User: The target is a DUF695 domain-containing protein from Hyphomicrobiales, possibly just one domain of it: MRRKGELSRAAIDHGWPFQVALPTEDERGERLRFDRDAERFCRGLHLSLAPRQHHVCRDDKWWTIYCFAEAEHAERFRKAFDGVPFDPRERGKGRSWMKWEASPKHRGP

The starting nanobody is: QVQLQESGGGLVQAGGSLRLSCAASGRTRSLKMMGWFRQAPGKEREFVAAVQLKDGSTYNADSVKGRFTISRDNAKNTVSLQMNSLKPEDTAVYYCAALELLSVGELPVFYWGQGTQVTVSS

Structure prediction before any mutation:
């Protein structure tokens, strides 16, 4: 799953905590092209995009999480792509680690 | 479906100017942003400039800041790229791009034009 030398999800959440969710394209080829075009946008504007992104699922729909080191950069990306803010603490735990468990306002007692 | 048609490319001497235009047709009401990418021979496609269609906010890659100006004409669904102080390094195929955002929960979509050649001679 994670390749040698690849940063862990925890390392990404620590170094790039400001995150934005966009819906994921179902077709792999189109998803990869969108990700490359979004990366080119970020690179041209010097936005602090993490070296890799994460995927989560909510209501049977997949989302790609774009992670930024600076809050202002994440907000610029969010506005440009009409994205949804993502809080890493809204990820599921254990076997649910790929689930997006947002709302209600509190996740537990 | 959105269709994009570029115009205005050509040959120009270094230090010169050129104006590119891109007209959008089809389902244009859901377009949120239009702009330009370019690809030089042997290089990857790179972002150049974009404008948000609703409020006119612009984004410019550092490589063209101060030299290129993007503008919009919403009545004609057209964006233009004024390119000044052109350098041989600006030689590339320039692609118009549009970003469509239909509704919350749907994937944004990039649309691409066919490209127009810009050649800057020394």
């Amino acid at each position: 799953m994670r390749r040698k030398g690849e940063l862990s999800r925890a390392a990404i959440d620590h170094g790039w905590p400001f995150q934005v969710a966009l819906p994921t394209e179902d077709e792999r080829g189109e998803r990869l092209r969108f990700d490359r075009d979004a990366e080119r946008f970020c690179r041209g504007l010097h936005l602090s995009l993490a070296p890799r992104q994460h995927h989560v699922c909510r209501d049977d729909k997949w989302w790609t999480i774009y992670c930024f080191a600076e809050a202002e950069h994440a907000e610029r990306f969010r506005k440009a792509f009409d994205g949804v803010p993502f809080d890493p603490r809204e990820r599921g735990k254990g076997r649910s680690w790929m689930k997006w468990e947002a709302s209600p306002k509190h996740r537990g007692p | 479906q959105v269709q994009l048609q570029e115009s205005g490319g050509g040959l120009v001497q270094a230090g010169g100017s050129l104006r590119l235009s891109c007209a959008a047709s089809g389902r244009t009401r859901s377009l949120k942003m239009m702009g330009w990418f370019r690809q030089a021979p042997g290089k990857e496609r790179e972002f150049v400039a974009a404008v948000q269609l609703k409020d006119g906010s612009t984004y410019n890659a550092d490589s063209v800041k101060g030299r290129f100006t993007i503008s919009r004409d919403n009545a004609k669904n057209t964006v233009s790229l004024q390119m000044n102080s052109l350098k041989p390094e600006d030689t590339a195929v320039y692609y118009c791009a549009a970003l469509e955002l239909l509704s919350v929960g749907e994937l944004p979509v990039f649309y691409w034009g066919q490209g127009t050649q810009v050649t800057v001679s020394s």

How does it sit on the target?

Expert: All structures and effects on binding here are a model's predictions, not measurements. Numbering is sequential along each chain, rather than by an antibody scheme.

The nanobody covers two target helices. Its F47 and Y59 rest against target F41 and L45, while M33 meets target A80. In CDR3, L99 contacts target F81, L101 reaches D82, L107 lies along P23, T24 and E25, P108 meets F34, and F110 sits among F34, D37 and F81. The framework adds polar links, including a salt bridge from E44 to target R36 and a hydrogen bond from D62 to target H46.

User: The first round tries Y59H, in CDR2. What happens?

Expert: Predicted affinity decreases. The tyrosine lies against target F41 and L45, whereas with histidine the model finds no reliable binding arrangement. A smaller, more polar ring probably covers these hydrophobic residues less well. The starting design remains the current lead.

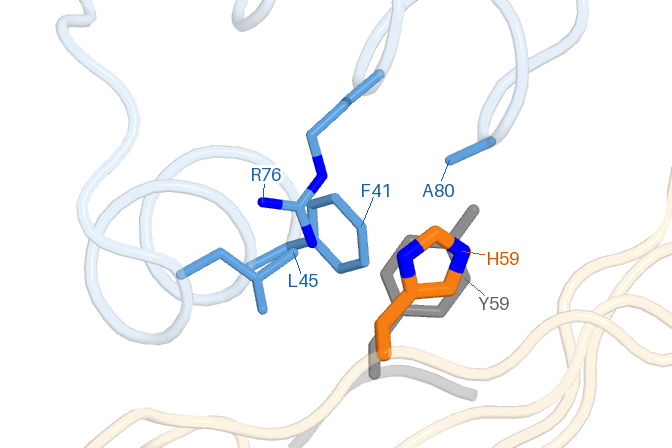
Y59H near target F41, L45, R76 and A80, with the old side chain gray, the new one orange and target residues blue. These views use one predicted model apiece and draw its polar contacts as dashes; a bond that most other predictions lack is treated as absent in the text.

User: What about Q52R, also in CDR2?

Expert: Predicted affinity increases. The glutamine only grazes target K79 and A80. Arginine rests against K79, hydrogen-bonds to its backbone and forms a salt bridge with target D82, so its extra reach and positive charge seem well suited here. This variant becomes the current lead.

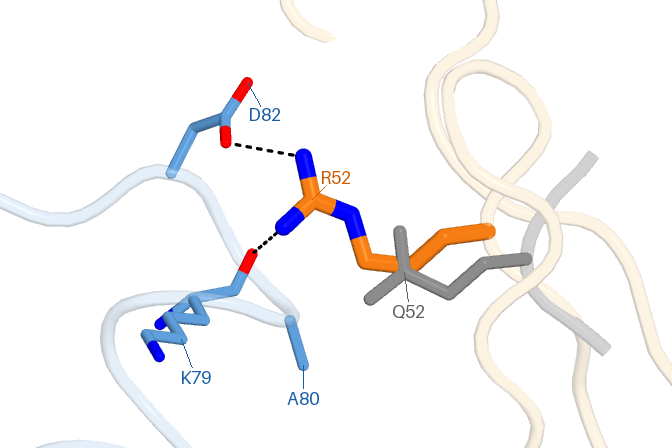
Q52R with target K79, A80 and D82.

User: How does R52A + F110D do?

Expert: The pair is predicted to be very harmful, and the complex becomes uncertain. Alanine cannot make the arginine's salt bridge or side-chain hydrogen bond. In CDR3, aspartate replaces a ring that touches target F34, D37 and F81, bringing negative charge near D37. Either mutation could be responsible, and neither is kept.

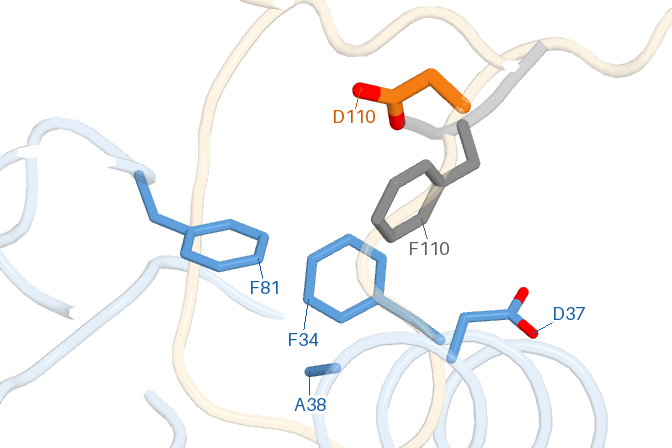
F110D laid onto the earlier design's pose, with target F34, D37, A38 and F81.

User: And Y59E?

Expert: Predicted affinity decreases sharply. In the current lead, Y59 contacts target A80 as well as F41 and L45. Glutamate offers that nonpolar patch a charge in place of a ring, which may be why no dependable placement emerges. The tyrosine stays.

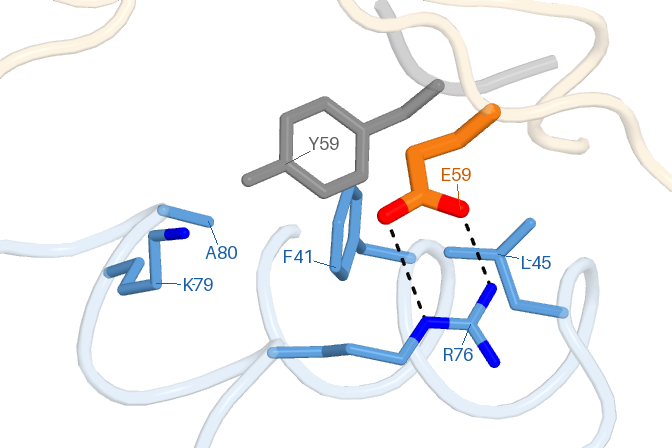
Y59E with target F41, L45, R76, K79 and A80.

User: What comes of Y59P + L107D?

Expert: A large decrease in predicted affinity, with no settled binding mode. Proline removes the ring from target F41, L45 and A80 and may distort the nanobody's backbone. Aspartate replaces the CDR3 leucine along target P23, T24 and E25, where E25 could repel it. Their effects cannot be separated, and both are dropped.

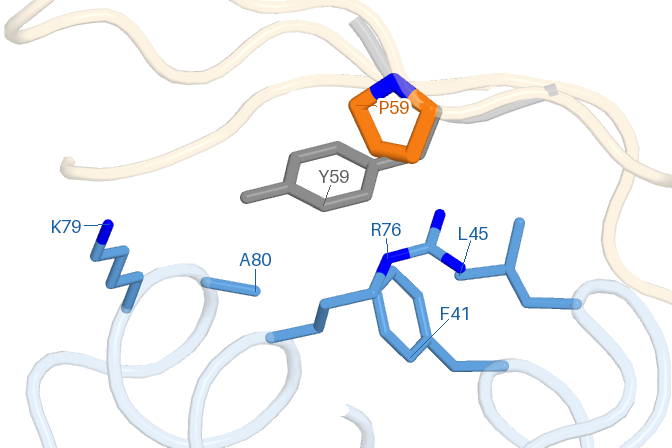
Y59P laid onto the earlier design's pose, with target F41, L45, R76, K79 and A80.

User: Next is M33I, in CDR1.

Expert: This is predicted to be strongly harmful. The methionine touches target A80, and with isoleucine the model cannot place the nanobody reliably. Both are hydrophobic, so shape is the likelier issue: isoleucine is shorter and branches near the backbone, while methionine can bend into a tight space. M33 is retained.

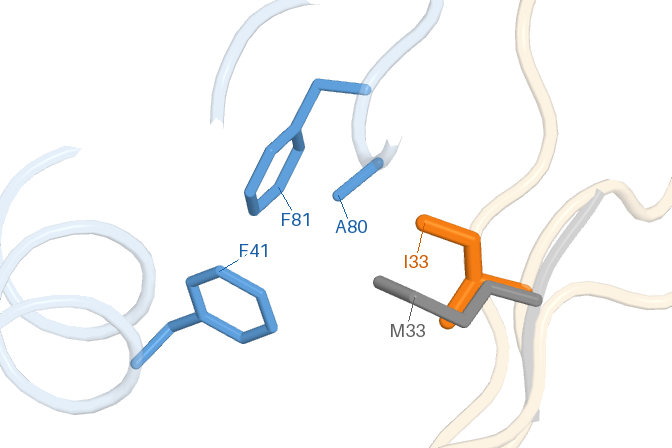
M33I laid onto the earlier design's pose, with target F41, A80 and F81.

User: What does Y59T + E106D do?

Expert: Predicted affinity decreases greatly, and the docking is unresolved. Threonine is probably too short to replace tyrosine against target F41, L45 and A80. E106, in CDR3, only brushes target P23, and aspartate preserves its charge. That makes Y59T the likelier cause, though this round does not isolate it. The current lead stands.

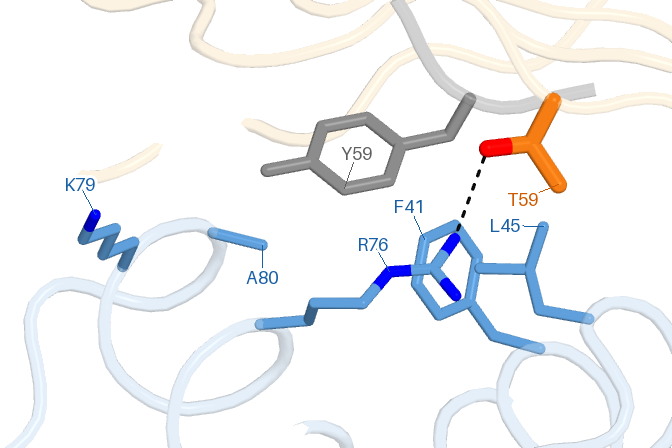
Y59T with target F41, L45, R76, K79 and A80.

User: How about Y59M?

Expert: It is predicted to be very harmful. The tyrosine's contacts with target F41, L45 and A80 give way to an uncertain complex. Since methionine is nonpolar, hydrophobicity alone appears insufficient, and a broad, rigid ring may matter. The mutation is discarded.

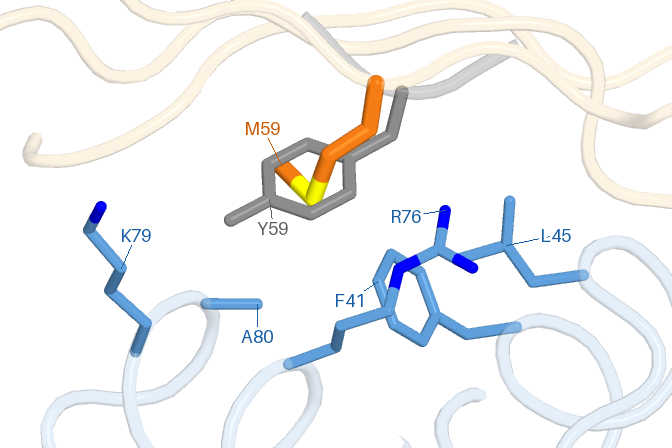
Y59M with target F41, L45, R76, K79 and A80.

User: And Y59N?

Expert: Predicted affinity decreases steeply, again without a trustworthy arrangement. Asparagine can hydrogen-bond, as tyrosine can, but its small polar amide is presumably poor cover for target F41, L45 and A80. The current lead is unchanged.

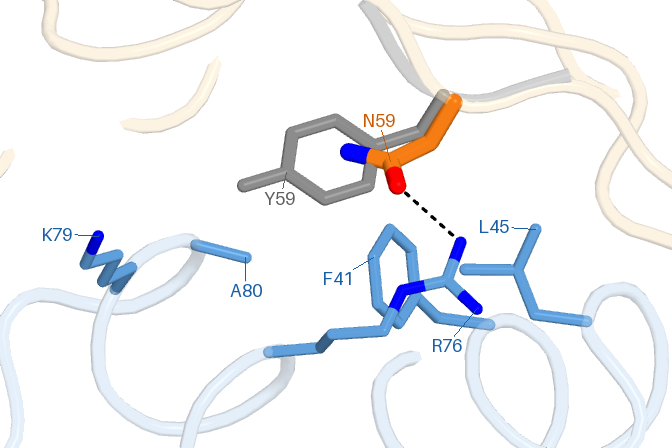
Y59N with target F41, L45, R76, K79 and A80.

User: The next round is L101I + G105T, both in CDR3.

Expert: Together they are predicted to be helpful. Isoleucine touches target F81 and D82, just as leucine does in the current lead. Glycine lightly brushes target P23, K61 and W63, while threonine brushes only P23. These contacts do not explain the gain. Both new residues branch near the backbone and might steady the loop, but neither can be credited alone. The pair joins Q52R in the current lead.

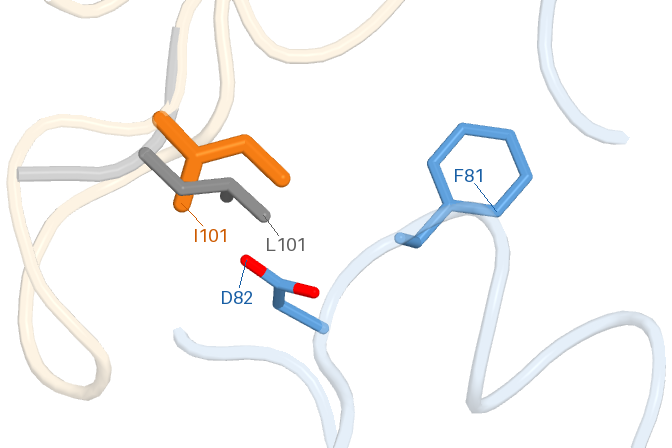
L101I with target F81 and D82.

User: What is the effect of S57T, in CDR2?

Expert: Predicted affinity is essentially unchanged. Serine skims target K79, and threonine makes no lasting contact with the target. The nanobody's R52 also loses its hydrogen bond to the K79 backbone, suggesting that this particular bond is dispensable. The current lead keeps its serine.

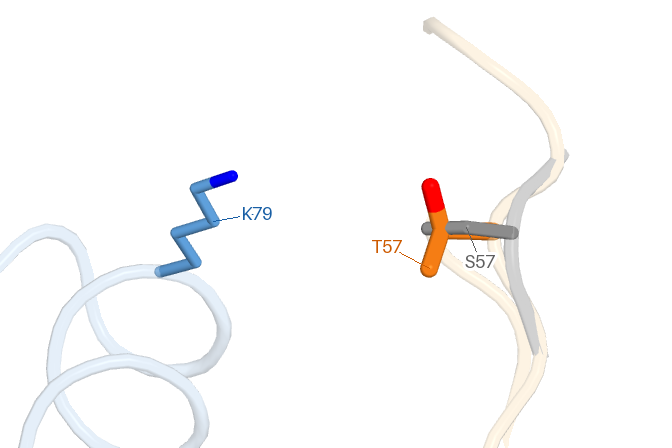
S57T with target K79.

User: What happens with Y59G?

Expert: Predicted affinity decreases a great deal. Glycine leaves no side chain to meet target F41, L45 and A80, and it makes the backbone more flexible. Either effect could explain why the model no longer settles on a complex. It is not adopted.

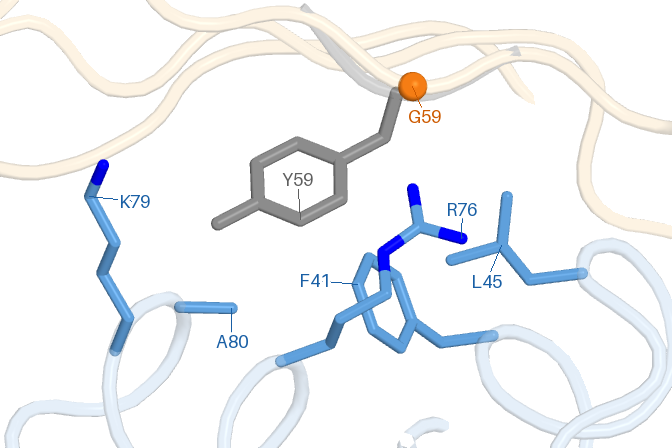
Y59G laid onto the earlier design's pose, with target F41, L45, R76, K79 and A80.

User: And F110K?

Expert: The mutation is predicted to be severely harmful. Phenylalanine fits among target F34, D37 and F81, while the lysine variant has no reliable placement. Lysine could in principle pair with D37, but that apparently cannot replace a ring between two aromatic neighbors. F110 stays.

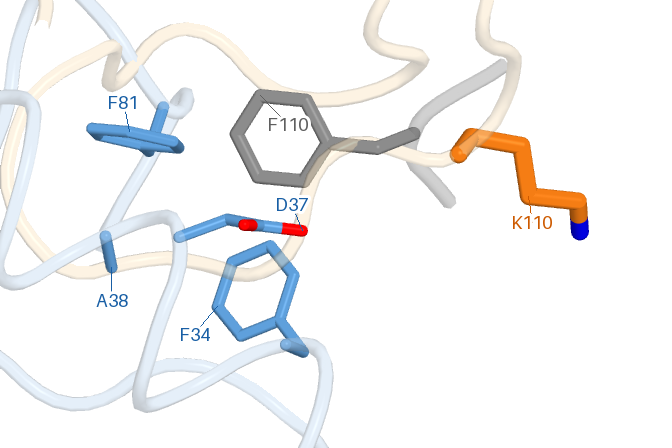
F110K laid onto the earlier design's pose, with target F34, D37, A38 and F81.

User: How does Y59F + I101L fare?

Expert: Predicted affinity decreases substantially. Phenylalanine still contacts target F41, L45 and A80, while the restored leucine keeps target D82 but loses F81. The cause could be that lost contact, the missing tyrosine hydroxyl, or both. Y59F is not tested alone, so the hydroxyl's role remains open. Neither mutation is carried forward.

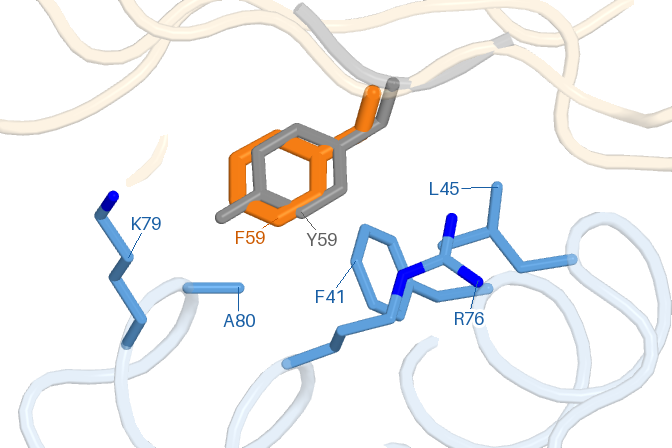
Y59F with target F41, L45, R76, K79 and A80.

User: What about L99N, in CDR3?

Expert: It is predicted to be highly harmful. Leucine leans against the ring of target F81, and with asparagine the binding mode becomes uncertain. The two are similar in size, so the likely problem is a polar amide in a nonpolar setting. The current lead retains L99.

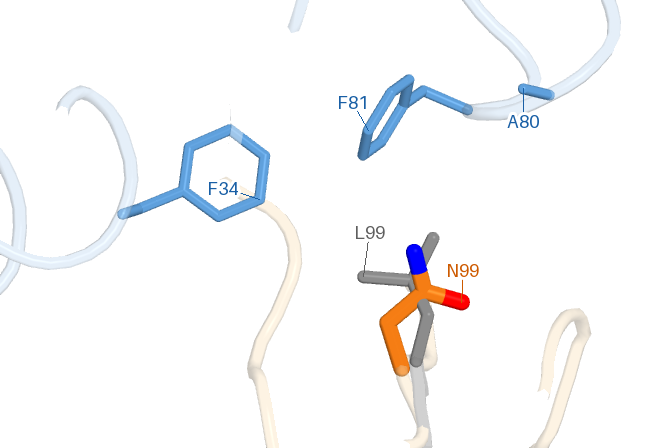
L99N laid onto the earlier design's pose, with target F34, A80 and F81.

User: And L107I?

Expert: Predicted affinity increases. In the current lead, the leucine's contact has narrowed to target E25. Isoleucine spans P23, T24 and E25, and the nanobody's neighboring P108 gains contact with target L22. The different branching seems to seat this part of CDR3 more closely, even as R52 loses its hydrogen bond to the target K79 backbone. This variant becomes the current lead.

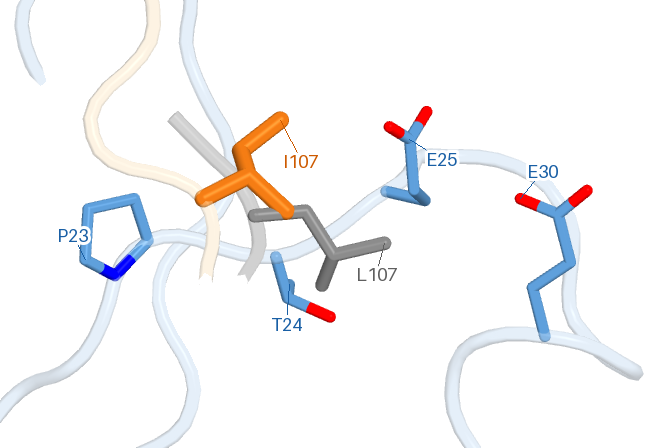
L107I with target P23, T24, E25 and E30.

User: What does F110R do?

Expert: Predicted affinity decreases drastically. The ring's contacts with target F34, D37 and F81 are replaced by no dependable arrangement. Arginine has a flat end and could pair with D37, yet it fares like lysine, suggesting that this site favors an uncharged, hydrophobic side chain. The mutation is left out.

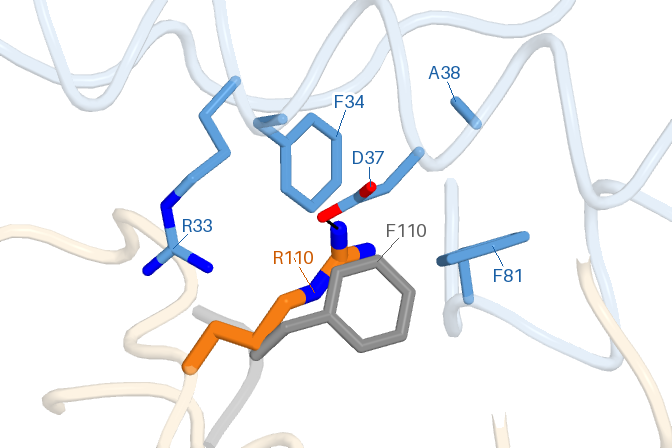
F110R with target R33, F34, D37, A38 and F81.

User: Which design is best overall?

Expert: The one carrying Q52R + L101I + G105T + L107I. Its predicted affinity is far higher than the starting design's, and its interface is modelled with confidence.

Its sequence is: QVQLQESGGGLVQAGGSLRLSCAASGRTRSLKMMGWFRQAPGKEREFVAAVRLKDGSTYNADSVKGRFTISRDNAKNTVSLQMNSLKPEDTAVYYCAALEILSVTEIPVFYWGQGTQVTVSS

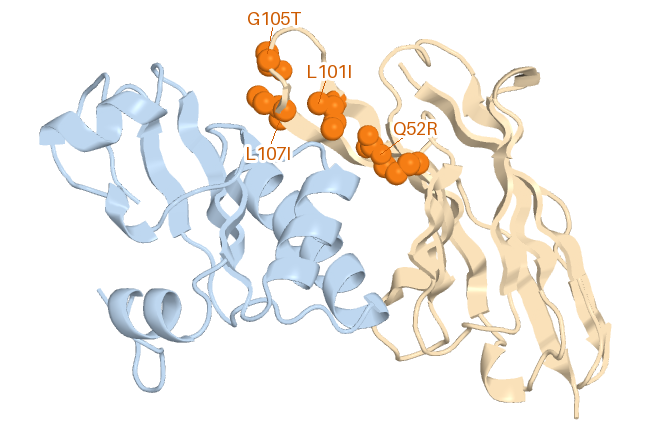
The whole final complex, with the target pale blue, the binder pale orange and side chains that differ from the start as orange spheres.

User: What does this target want from a binder?

Expert: The predictions favor a hydrophobic center against the target's two helices. That means binder Y59 over target F41, L45 and A80, flexible M33 against F41 and A80, nonpolar L99 against F81, and aromatic F110 among F34, D37 and F81.

At the edges, they favor a long, positive side chain at binder position 52, where arginine pairs with target D82 and, in the final design, hydrogen-bonds to the A80 backbone. They also favor isoleucine at 107 along target P23 to E25, and I101 with T105, which are supported only as a pair.

The framework contributes contacts that no mutation tests. In the final design, binder F47 meets target F41 and L45, E44 pairs with R40 and R43, R45 pairs with D37, and D62 hydrogen-bonds to G44 and H46.

The predictions argue against replacing the binder's Y59, putting charge at 110, making 99 polar or using isoleucine at 33. Even similar hydrophobic residues are not interchangeable here, so the modelled interface appears to depend on shape as well as chemistry.